Mutating an antibody Fv against a Fic-like C-terminal domain

The target was a Filamentation induced by cAMP protein Fic-like C-terminal domain-containing protein, possibly represented by just one domain. Its site combined hydrophobic helical surfaces with acidic residues and neighbouring strands and loops. All structures and outcomes below were computed, with no affinity measurements behind them.

Target sequence: MDLLKNLTRESTLVELMADMGRTDRTKFRKNVLLPLIQDGLIELTIPDKPRSQHQRYRITPVGKKALEENHQ

Starting Fv: VH: QVQLQQPGTDLVKPGASVKLSCKASGYDITDYDPHWVKQRPGQGLEWIGNIWRIIRGINQNEKFKNKATLTVDKSSSTAYMHLSSLTSEDSAVYYCAIQLVRALYWGQGTTLTVSS VL: DIVMTQSQKFMSTSVGDRVSVTCKASQNLEKYLAWYQQKPGQSPKALIYSASRLASGVPDRFTGSGSGTDFTLTISDVQSEDLTEYFCEQYYSIKKTFGGGTKLEIK

Here is the predicted structure of the unmutated complex.
């Protein structure tokens, strides 16, 4: 949920890691990003190239709704 | 390779309950977000609900809130859907599915027949 | 609820033809629409996700187009194995809803 609150627009991996105070890229992808993607709360902008240097991450409509319900 | 195994058929009497199973192999079911879908001829496909893995929670179609109860058993890597107070309207094919990055992956479905 | 409408329940076509199946949503889905193929007695198989992206292992004769409320699945060079049923799914909301389906039949 904390990452969703910080994802107000499309963000790069580096931006998200900085926002979350994380430095290990591999662990961040595996332990933070991948689970949120699998729950349908965030998505890749370039899903066919998961490791693209141009990759960005954004909150989905489902993720936005889940965030709204958590704040209520 | 991910596989979802569901029993092919189940025959039950009106008024009874049934617990439909969906066993994952090739992965741990708790790593994915299980969904349940009902399919009847002429009624199309109806989403029943899902279980969120990370943020925890059960989302359920209001139509089924008093009909279906969704659970997951980590030790057996199996998702369950309990259907209560069965009637002929509950006769359908029930699919389990997992949300992959690129679409739902569907199990083979269980054909439930509710008949006296 | 987001209502998904496939206006044609049946369509006739021939092997080698180009055919388009349509799906209309009661509200803007952006791109959160998927297409599935379902053969008799089988579970659905994903063809298209995100309105226009091809699912893994799907032949490129299947294409998806549209956004918002109007979506199209196009099959170019129809093969005999394509003469089956197709339906759309919206995943814009957590409560998924599905089109009623379109069955392609031999002409």
């Amino acid at each position: 949920m904390d990452l969703l609150k910080n994802l107000t627009r499309e963000s790069t991996l580096v931006e998200l890691m900085a926002d979350m105070g994380r430095t290990d890229r591999t662990k961040f992808r595996k332990n933070v990003l991948l689970p949120l993607i699998q729950d349908g709360l965030i998505e890749l902008t370039i899903p066919d190239k998961p490791r693209s240097q141009h990759q960005r991450y954004r909150i989905t409509p489902v993720g936005k709704k889940a965030l709204e319900e958590n704040h209520q | 390779q991910v596989q979802l195994q569901q029993p092919g058929t189940d025959l039950v009497k009106p008024g009874a309950s049934v617990k439909l199973s969906c066993k994952a192999s090739g992965y741990d079911i708790t790593d994915y977000d299980p969904h349940w879908v009902k399919q009847r001829p002429g009624q199309g496909l109806e989403w029943i609900g899902n279980i969120w893995r990370i943020i925890r929670g059960i989302n359920q179609n209001e139509k089924f809130k008093n009909k279906a109860t969704l659970t997951v058993d980590k030790s057996s890597s199996t998702a369950y859907m309990h259907l209560s107070s069965l009637t002929s309207e509950d006769s359908a094919v029930y699919y389990c599915a997992i949300q992959l990055v690129r679409a739902l992956y569907w199990g083979q479905g269980t054909t439930l027949t509710v008949s006296s | 609820d987001i209502v998904m409408t496939q206006s044609q329940k049946f369509m006739s076509t021939s092997v080698g033809d180009r055919v388009s199946v349509t799906c209309k949503a009661s509200q803007n889905l952006e791109k959160y629409l998927a297409w599935y193929q379902q053969k008799p007695g089988q579970s659905p198989k994903a063809l298209i996700y995100s309105a226009s992206r091809l699912a893994s292992g799907v032949p490129d004769r299947f294409t998806g187009s549209g956004s918002g409320t109007d979506f199209t699945l196009t099959i170019s060079d129809v093969q005999s194995e394509d003469l089956t049923e197709y339906f759309c799914e919206q995943y814009y909301s957590i409560k998924k809803t599905f089109g009623g389906g379109t069955k392609l039949e031999i002409k």

Numbering runs sequentially along each chain. Binder residues are marked VH or VL, and unmarked residues belong to the target. Initially, CDR-H2 lay against Pro35, Asp39 and Leu41, while VL reached Glu43, Pro47 and Pro61. Each design was made from the best one so far, the incumbent, and compared with it.

Given VL Ser93Asn, the model expected unaltered binding. Both small polar side chains only grazed Val62, suggesting that this CDR-L3 position contributed little. The starting design remained the incumbent.

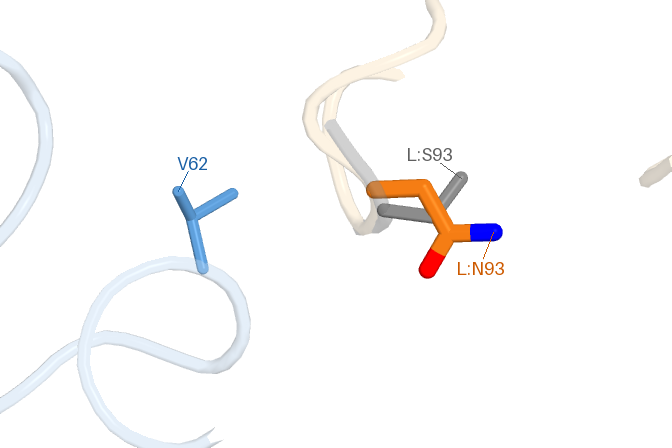
VL Ser93Asn near Val62, with the old side chain gray, the new one orange and target residues blue. Only one of the repeated predictions is pictured each time, with dashes for its possible hydrogen bonds; only those that persist from model to model count as bonds in the text.

The binder bearing VH Arg102Gln was predicted to stick better than the incumbent. In CDR-H3, arginine had only skirted Pro47 and Asp48, whereas glutamine hydrogen-bonded to Glu43. A shorter, neutral donor apparently fitted better than a positive charge without a close partner. The mutation was kept.

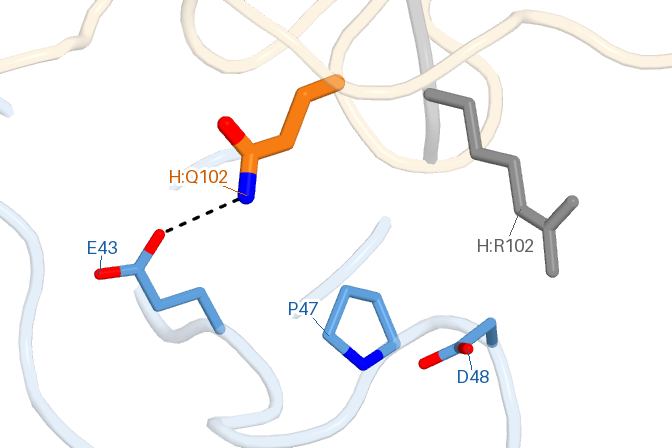
VH Arg102Gln with Glu43, Pro47 and Asp48.

The modelled complex with VH Gln99Val was likely no tighter or looser than the incumbent's. Glutamine had lightly touched the stretch from Ile37 to Gly40, and valine settled against Gln38. That contact brought no evident benefit, and glutamine stayed.

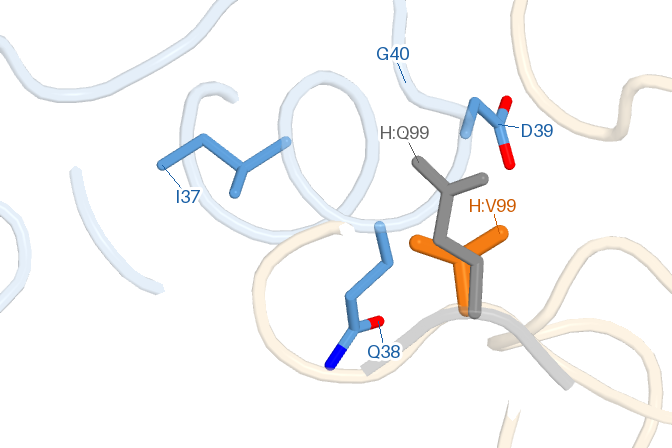
VH Gln99Val beside Ile37, Gln38, Asp39 and Gly40.

Per the model, VH Leu100Gln with VL Tyr91Asn probably boosted affinity. VH position 100 went from no steady contact to brushing Gln38, and VL position 91 remained barely within reach of Val62. Elsewhere, VH Val101 formed a backbone-to-backbone hydrogen bond with Gln38, VH Gln99 met Asp39, and VL Lys31 made a salt bridge with Glu43. The bonds from VH Ile54 to Asp39 and VH Gln102 to Glu43 disappeared. The benefit may have come indirectly from loop rearrangement, and neither mutation could be credited alone. Both were carried forward.

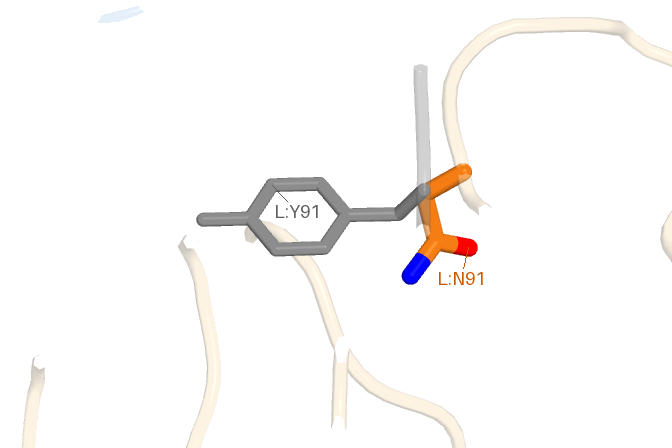
VL Tyr91Asn, with no target residue close enough to be drawn.

The computed binding call for VH Gln99Ser with VH Gln102Tyr was a loss. Serine gave up glutamine's contact with Asp39 and scarcely reached Gln38, while tyrosine leaned on Gly40 in place of several glancing contacts. The backbone bond between VH Val101 and Gln38 vanished, suggesting that the pair had unsettled CDR-H3. Neither was kept.

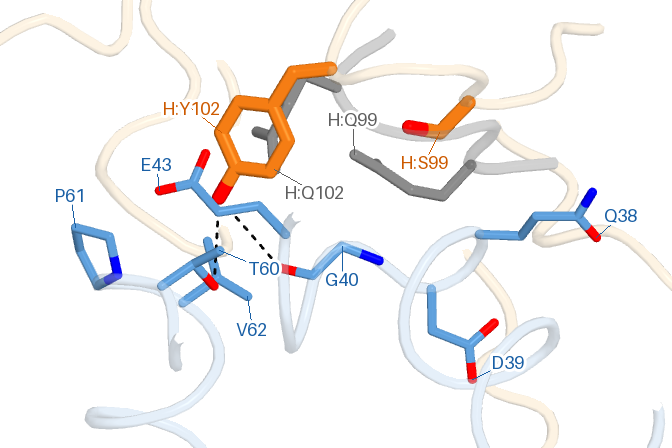
VH Gln102Tyr and VH Gln99Ser near Gln38, Asp39, Gly40 and Glu43.

Carrying VH Gln99Leu and VL Tyr32Arg, the next design fell far short of the incumbent in predicted binding. It could not be placed reliably on the target, so its contacts were unknown. The glutamine had rested against Asp39, and the CDR-L1 tyrosine had hydrogen-bonded to Glu43 while covering Pro61. A flexible arginine might replace that ring poorly, but either mutation could have been responsible, and both were dropped.

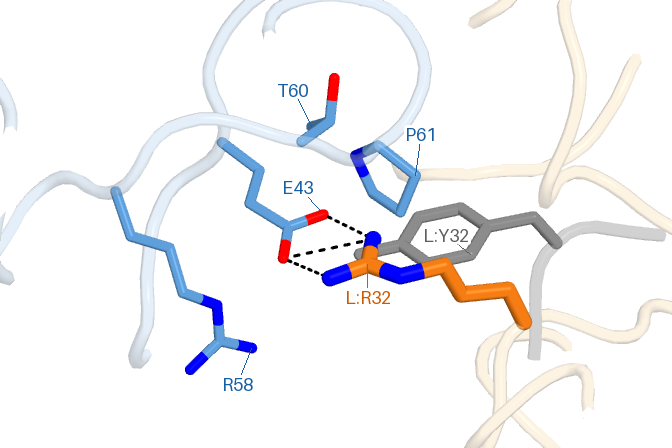
VL Tyr32Arg with Glu43, Arg58, Thr60 and Pro61.

Given VH Gln99Glu, the model expected greatly diminished binding. Glutamate lost the Asp39 contact and only skimmed Gln38 and Gly40, and the VH Val101 backbone bond again broke. Glutamate is nearly the same shape as glutamine, and neutral valine had been tolerated earlier, so repulsion from Asp39 was the likely cause. The incumbent stood.

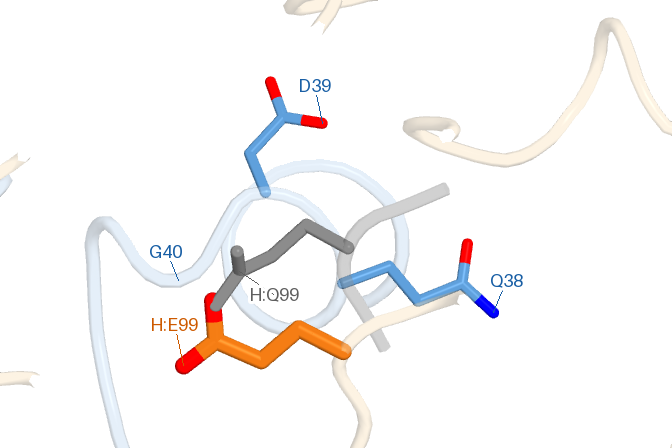
VH Gln99Glu beside Gln38, Asp39 and Gly40.

The binder bearing VH Ile55Phe was predicted to hold the target more firmly than the incumbent. Isoleucine had touched Met1 and Leu41, and phenylalanine also reached Leu4, Ala66, Leu67 and Asn70. The ring presumably filled this largely hydrophobic patch more completely. Nearby, VH Arg53 gained a hydrogen bond to the Pro35 backbone, although VH Trp52 lost contact with Val62. This design became the incumbent.

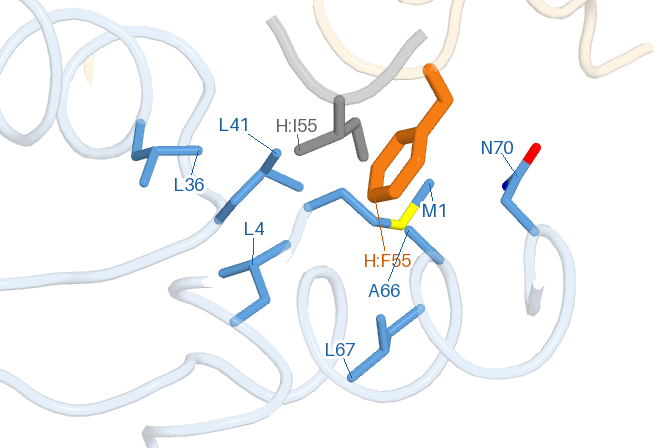
VH Ile55Phe among Met1, Leu4, Leu41, Ala66, Leu67 and Asn70.

The modelled complex with VH Phe55Tyr and VL Lys31Arg was likely looser than the incumbent's. Tyrosine lost Met1 and Leu67, and VH Arg53 lost its Pro35 hydrogen bond and a salt bridge with Asp39. VL Arg31 behaved like lysine, pairing with Glu43 while lying near the positive Arg58. A hydroxyl may have suited the hydrophobic patch poorly, though it was not tested alone. Both mutations were discarded.

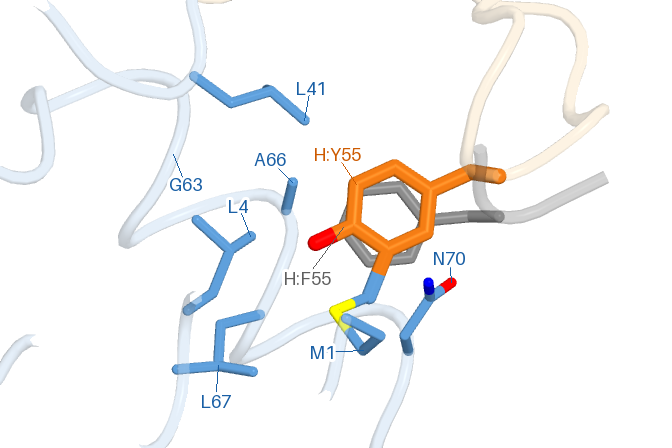
VH Phe55Tyr with Met1, Leu4, Leu41, Ala66, Leu67 and Asn70.

Per the model, VH Arg53Ser probably lowered affinity sharply. Arginine had spanned Pro35, Gln38 and Asp39, combining packing, hydrogen bonds and a salt bridge. Serine offered only a hydrogen bond to Asp39, and VH Phe55 slipped away from Leu4 and Leu67. The long side chain appeared to help seat CDR-H2, and it was retained.

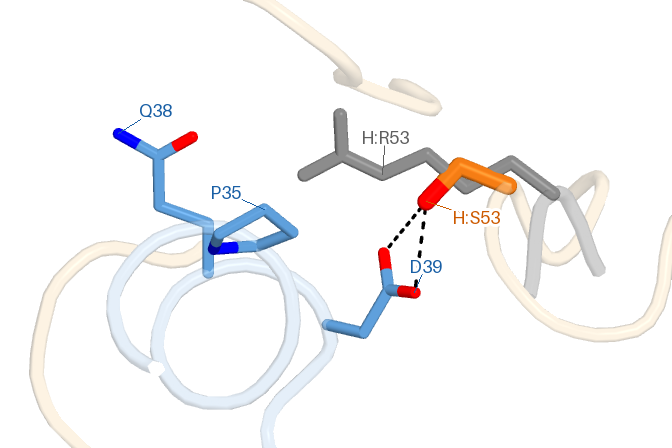
VH Arg53Ser with Pro35, Gln38 and Asp39.

For VH Asp33Pro, the computed call was a loss of binding. The mutation removed a negative charge from CDR-H1 close to Asp39, but proline hardly touched that residue and could not donate a hydrogen bond. VH Arg53 also lost its salt bridge and its bond to Pro35. Relieving repulsion was apparently not enough, and proline was rejected.

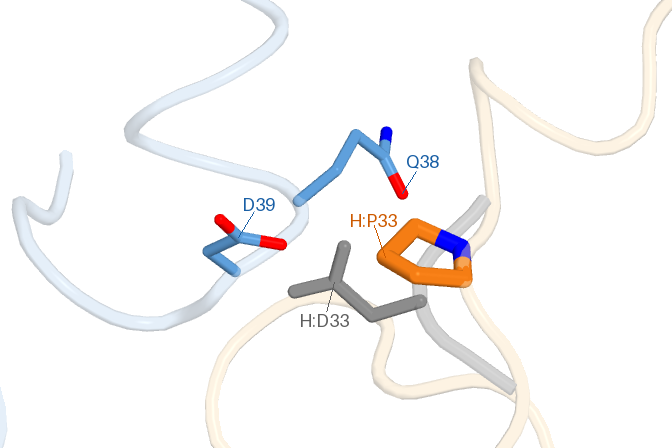
VH Asp33Pro near Gln38 and Asp39, with the old binder laid onto the new pose.

A design carrying VH Asp33Asn, VH Ile54Val, VL Lys31Tyr and VL Arg53Tyr outperformed the incumbent in predicted binding. VH Asn33 replaced the like-charge encounter with a hydrogen bond to Asp39. VH Val54 nestled against Pro35, Leu36, Asp39 and Leu41 and bonded to Asp39 through its backbone, where isoleucine had contacted only Leu36. VL Tyr31 hydrogen-bonded to both Glu43 and Arg58, whereas lysine had attracted one and probably repelled the other. VL Tyr53 lay against Pro47 and Asp48, giving up arginine's salt bridge to the latter. VH Arg53 lost its salt bridge too, so close, uncharged contacts seemed able to outweigh ion pairs. All four mutations were kept, their separate contributions unresolved.

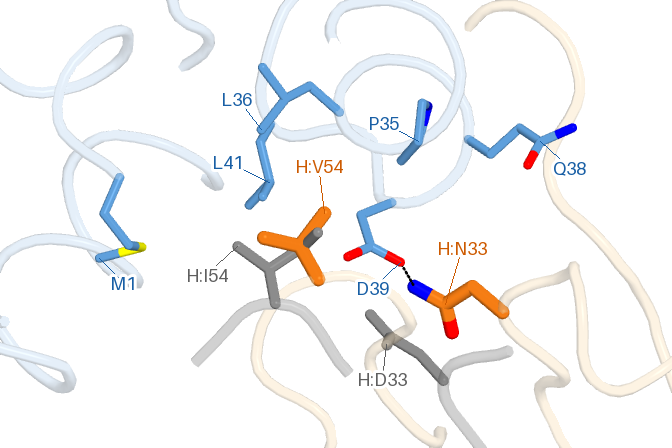
VH Ile54Val and VH Asp33Asn with Pro35, Leu36, Gln38, Asp39 and Leu41.

Given VH Val101Gln and VL Ile94Leu, the model expected essentially unchanged binding. Glutamine turned a faint contact with Pro47 into a hydrogen bond to its backbone, and leucine added Val62 to isoleucine's contacts with Lys65 and Ala66. The contacts did not explain why these additions brought no gain. The incumbent remained.

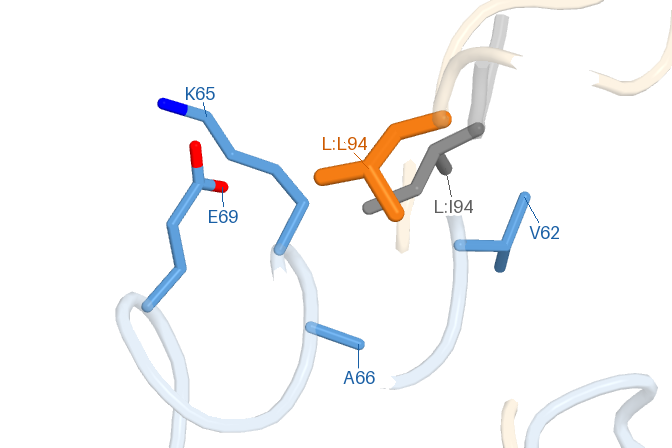
VL Ile94Leu with Val62, Lys65, Ala66 and Glu69.

The binder bearing VH Trp52His was predicted to stick less well than the incumbent. Tryptophan had covered Asp39, Leu41, Val62 and Ala66, but histidine kept only Asp39. The smaller, more polar ring presumably left the hydrophobic surface uncovered, and tryptophan stayed.

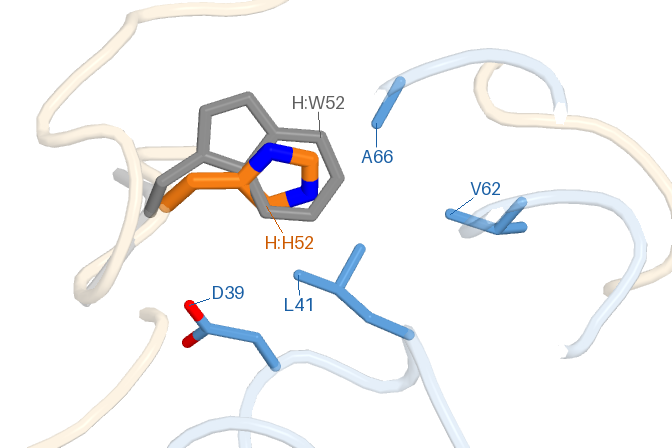
VH Trp52His with Asp39, Leu41, Val62 and Ala66.

With VH Arg53Ser, VH Phe55Leu, VH Val101Ala and VH Gln102Phe, the modelled complex was likely looser than the incumbent's. Serine bonded to Asp39 but abandoned Pro35 and Gln38, while leucine kept Met1 and Leu41 but lost Ala66 and Asn70. Alanine, like valine, made only marginal contact. The new phenylalanine lay more firmly against Glu43 and Thr60 than glutamine had and reached Gly40, which apparently did not offset the thinner CDR-H2 contacts. None was kept.

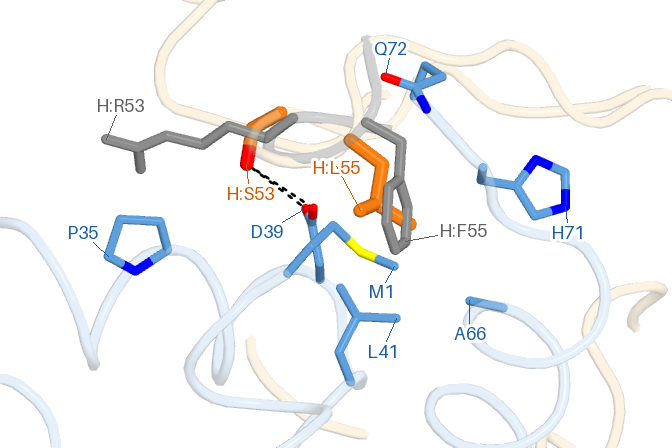
VH Phe55Leu and VH Arg53Ser with Met1, Pro35, Asp39, Leu41 and Ala66.

The best design overall combined VH Asp33Asn, Ile54Val, Ile55Phe, Leu100Gln and Arg102Gln with VL Lys31Tyr, Arg53Tyr and Tyr91Asn. It was predicted to bind far better than the starting Fv, through a confidently modelled interface.

Final Fv: VH: QVQLQQPGTDLVKPGASVKLSCKASGYDITDYNPHWVKQRPGQGLEWIGNIWRVFRGINQNEKFKNKATLTVDKSSSTAYMHLSSLTSEDSAVYYCAIQQVQALYWGQGTTLTVSS VL: DIVMTQSQKFMSTSVGDRVSVTCKASQNLEYYLAWYQQKPGQSPKALIYSASYLASGVPDRFTGSGSGTDFTLTISDVQSEDLTEYFCEQNYSIKKTFGGGTKLEIK

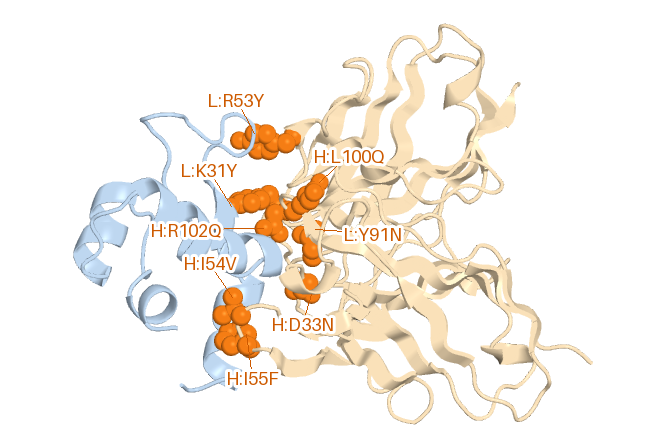
The final complex, with the target pale blue, the binder pale orange and side chains differing from the start as orange spheres.

Against this target, the predictions favored an interface built on CDR-H2: large, nonpolar rings at VH 52 and 55 over Leu41 and Ala66, a long arginine at VH 53 along Pro35 and Gln38, and a compact hydrophobic residue at VH 54. Near the acidic residues they favored neutral amides at VH 33, 99 and 102. The best design also placed tyrosines at VL 31 and 32 against Glu43, and at VL 49 and 53 against Pro47, though none was tested alone. The predictions argued against negative charge near Asp39, proline at VH 33, and smaller side chains at VH 52, 53 or 55.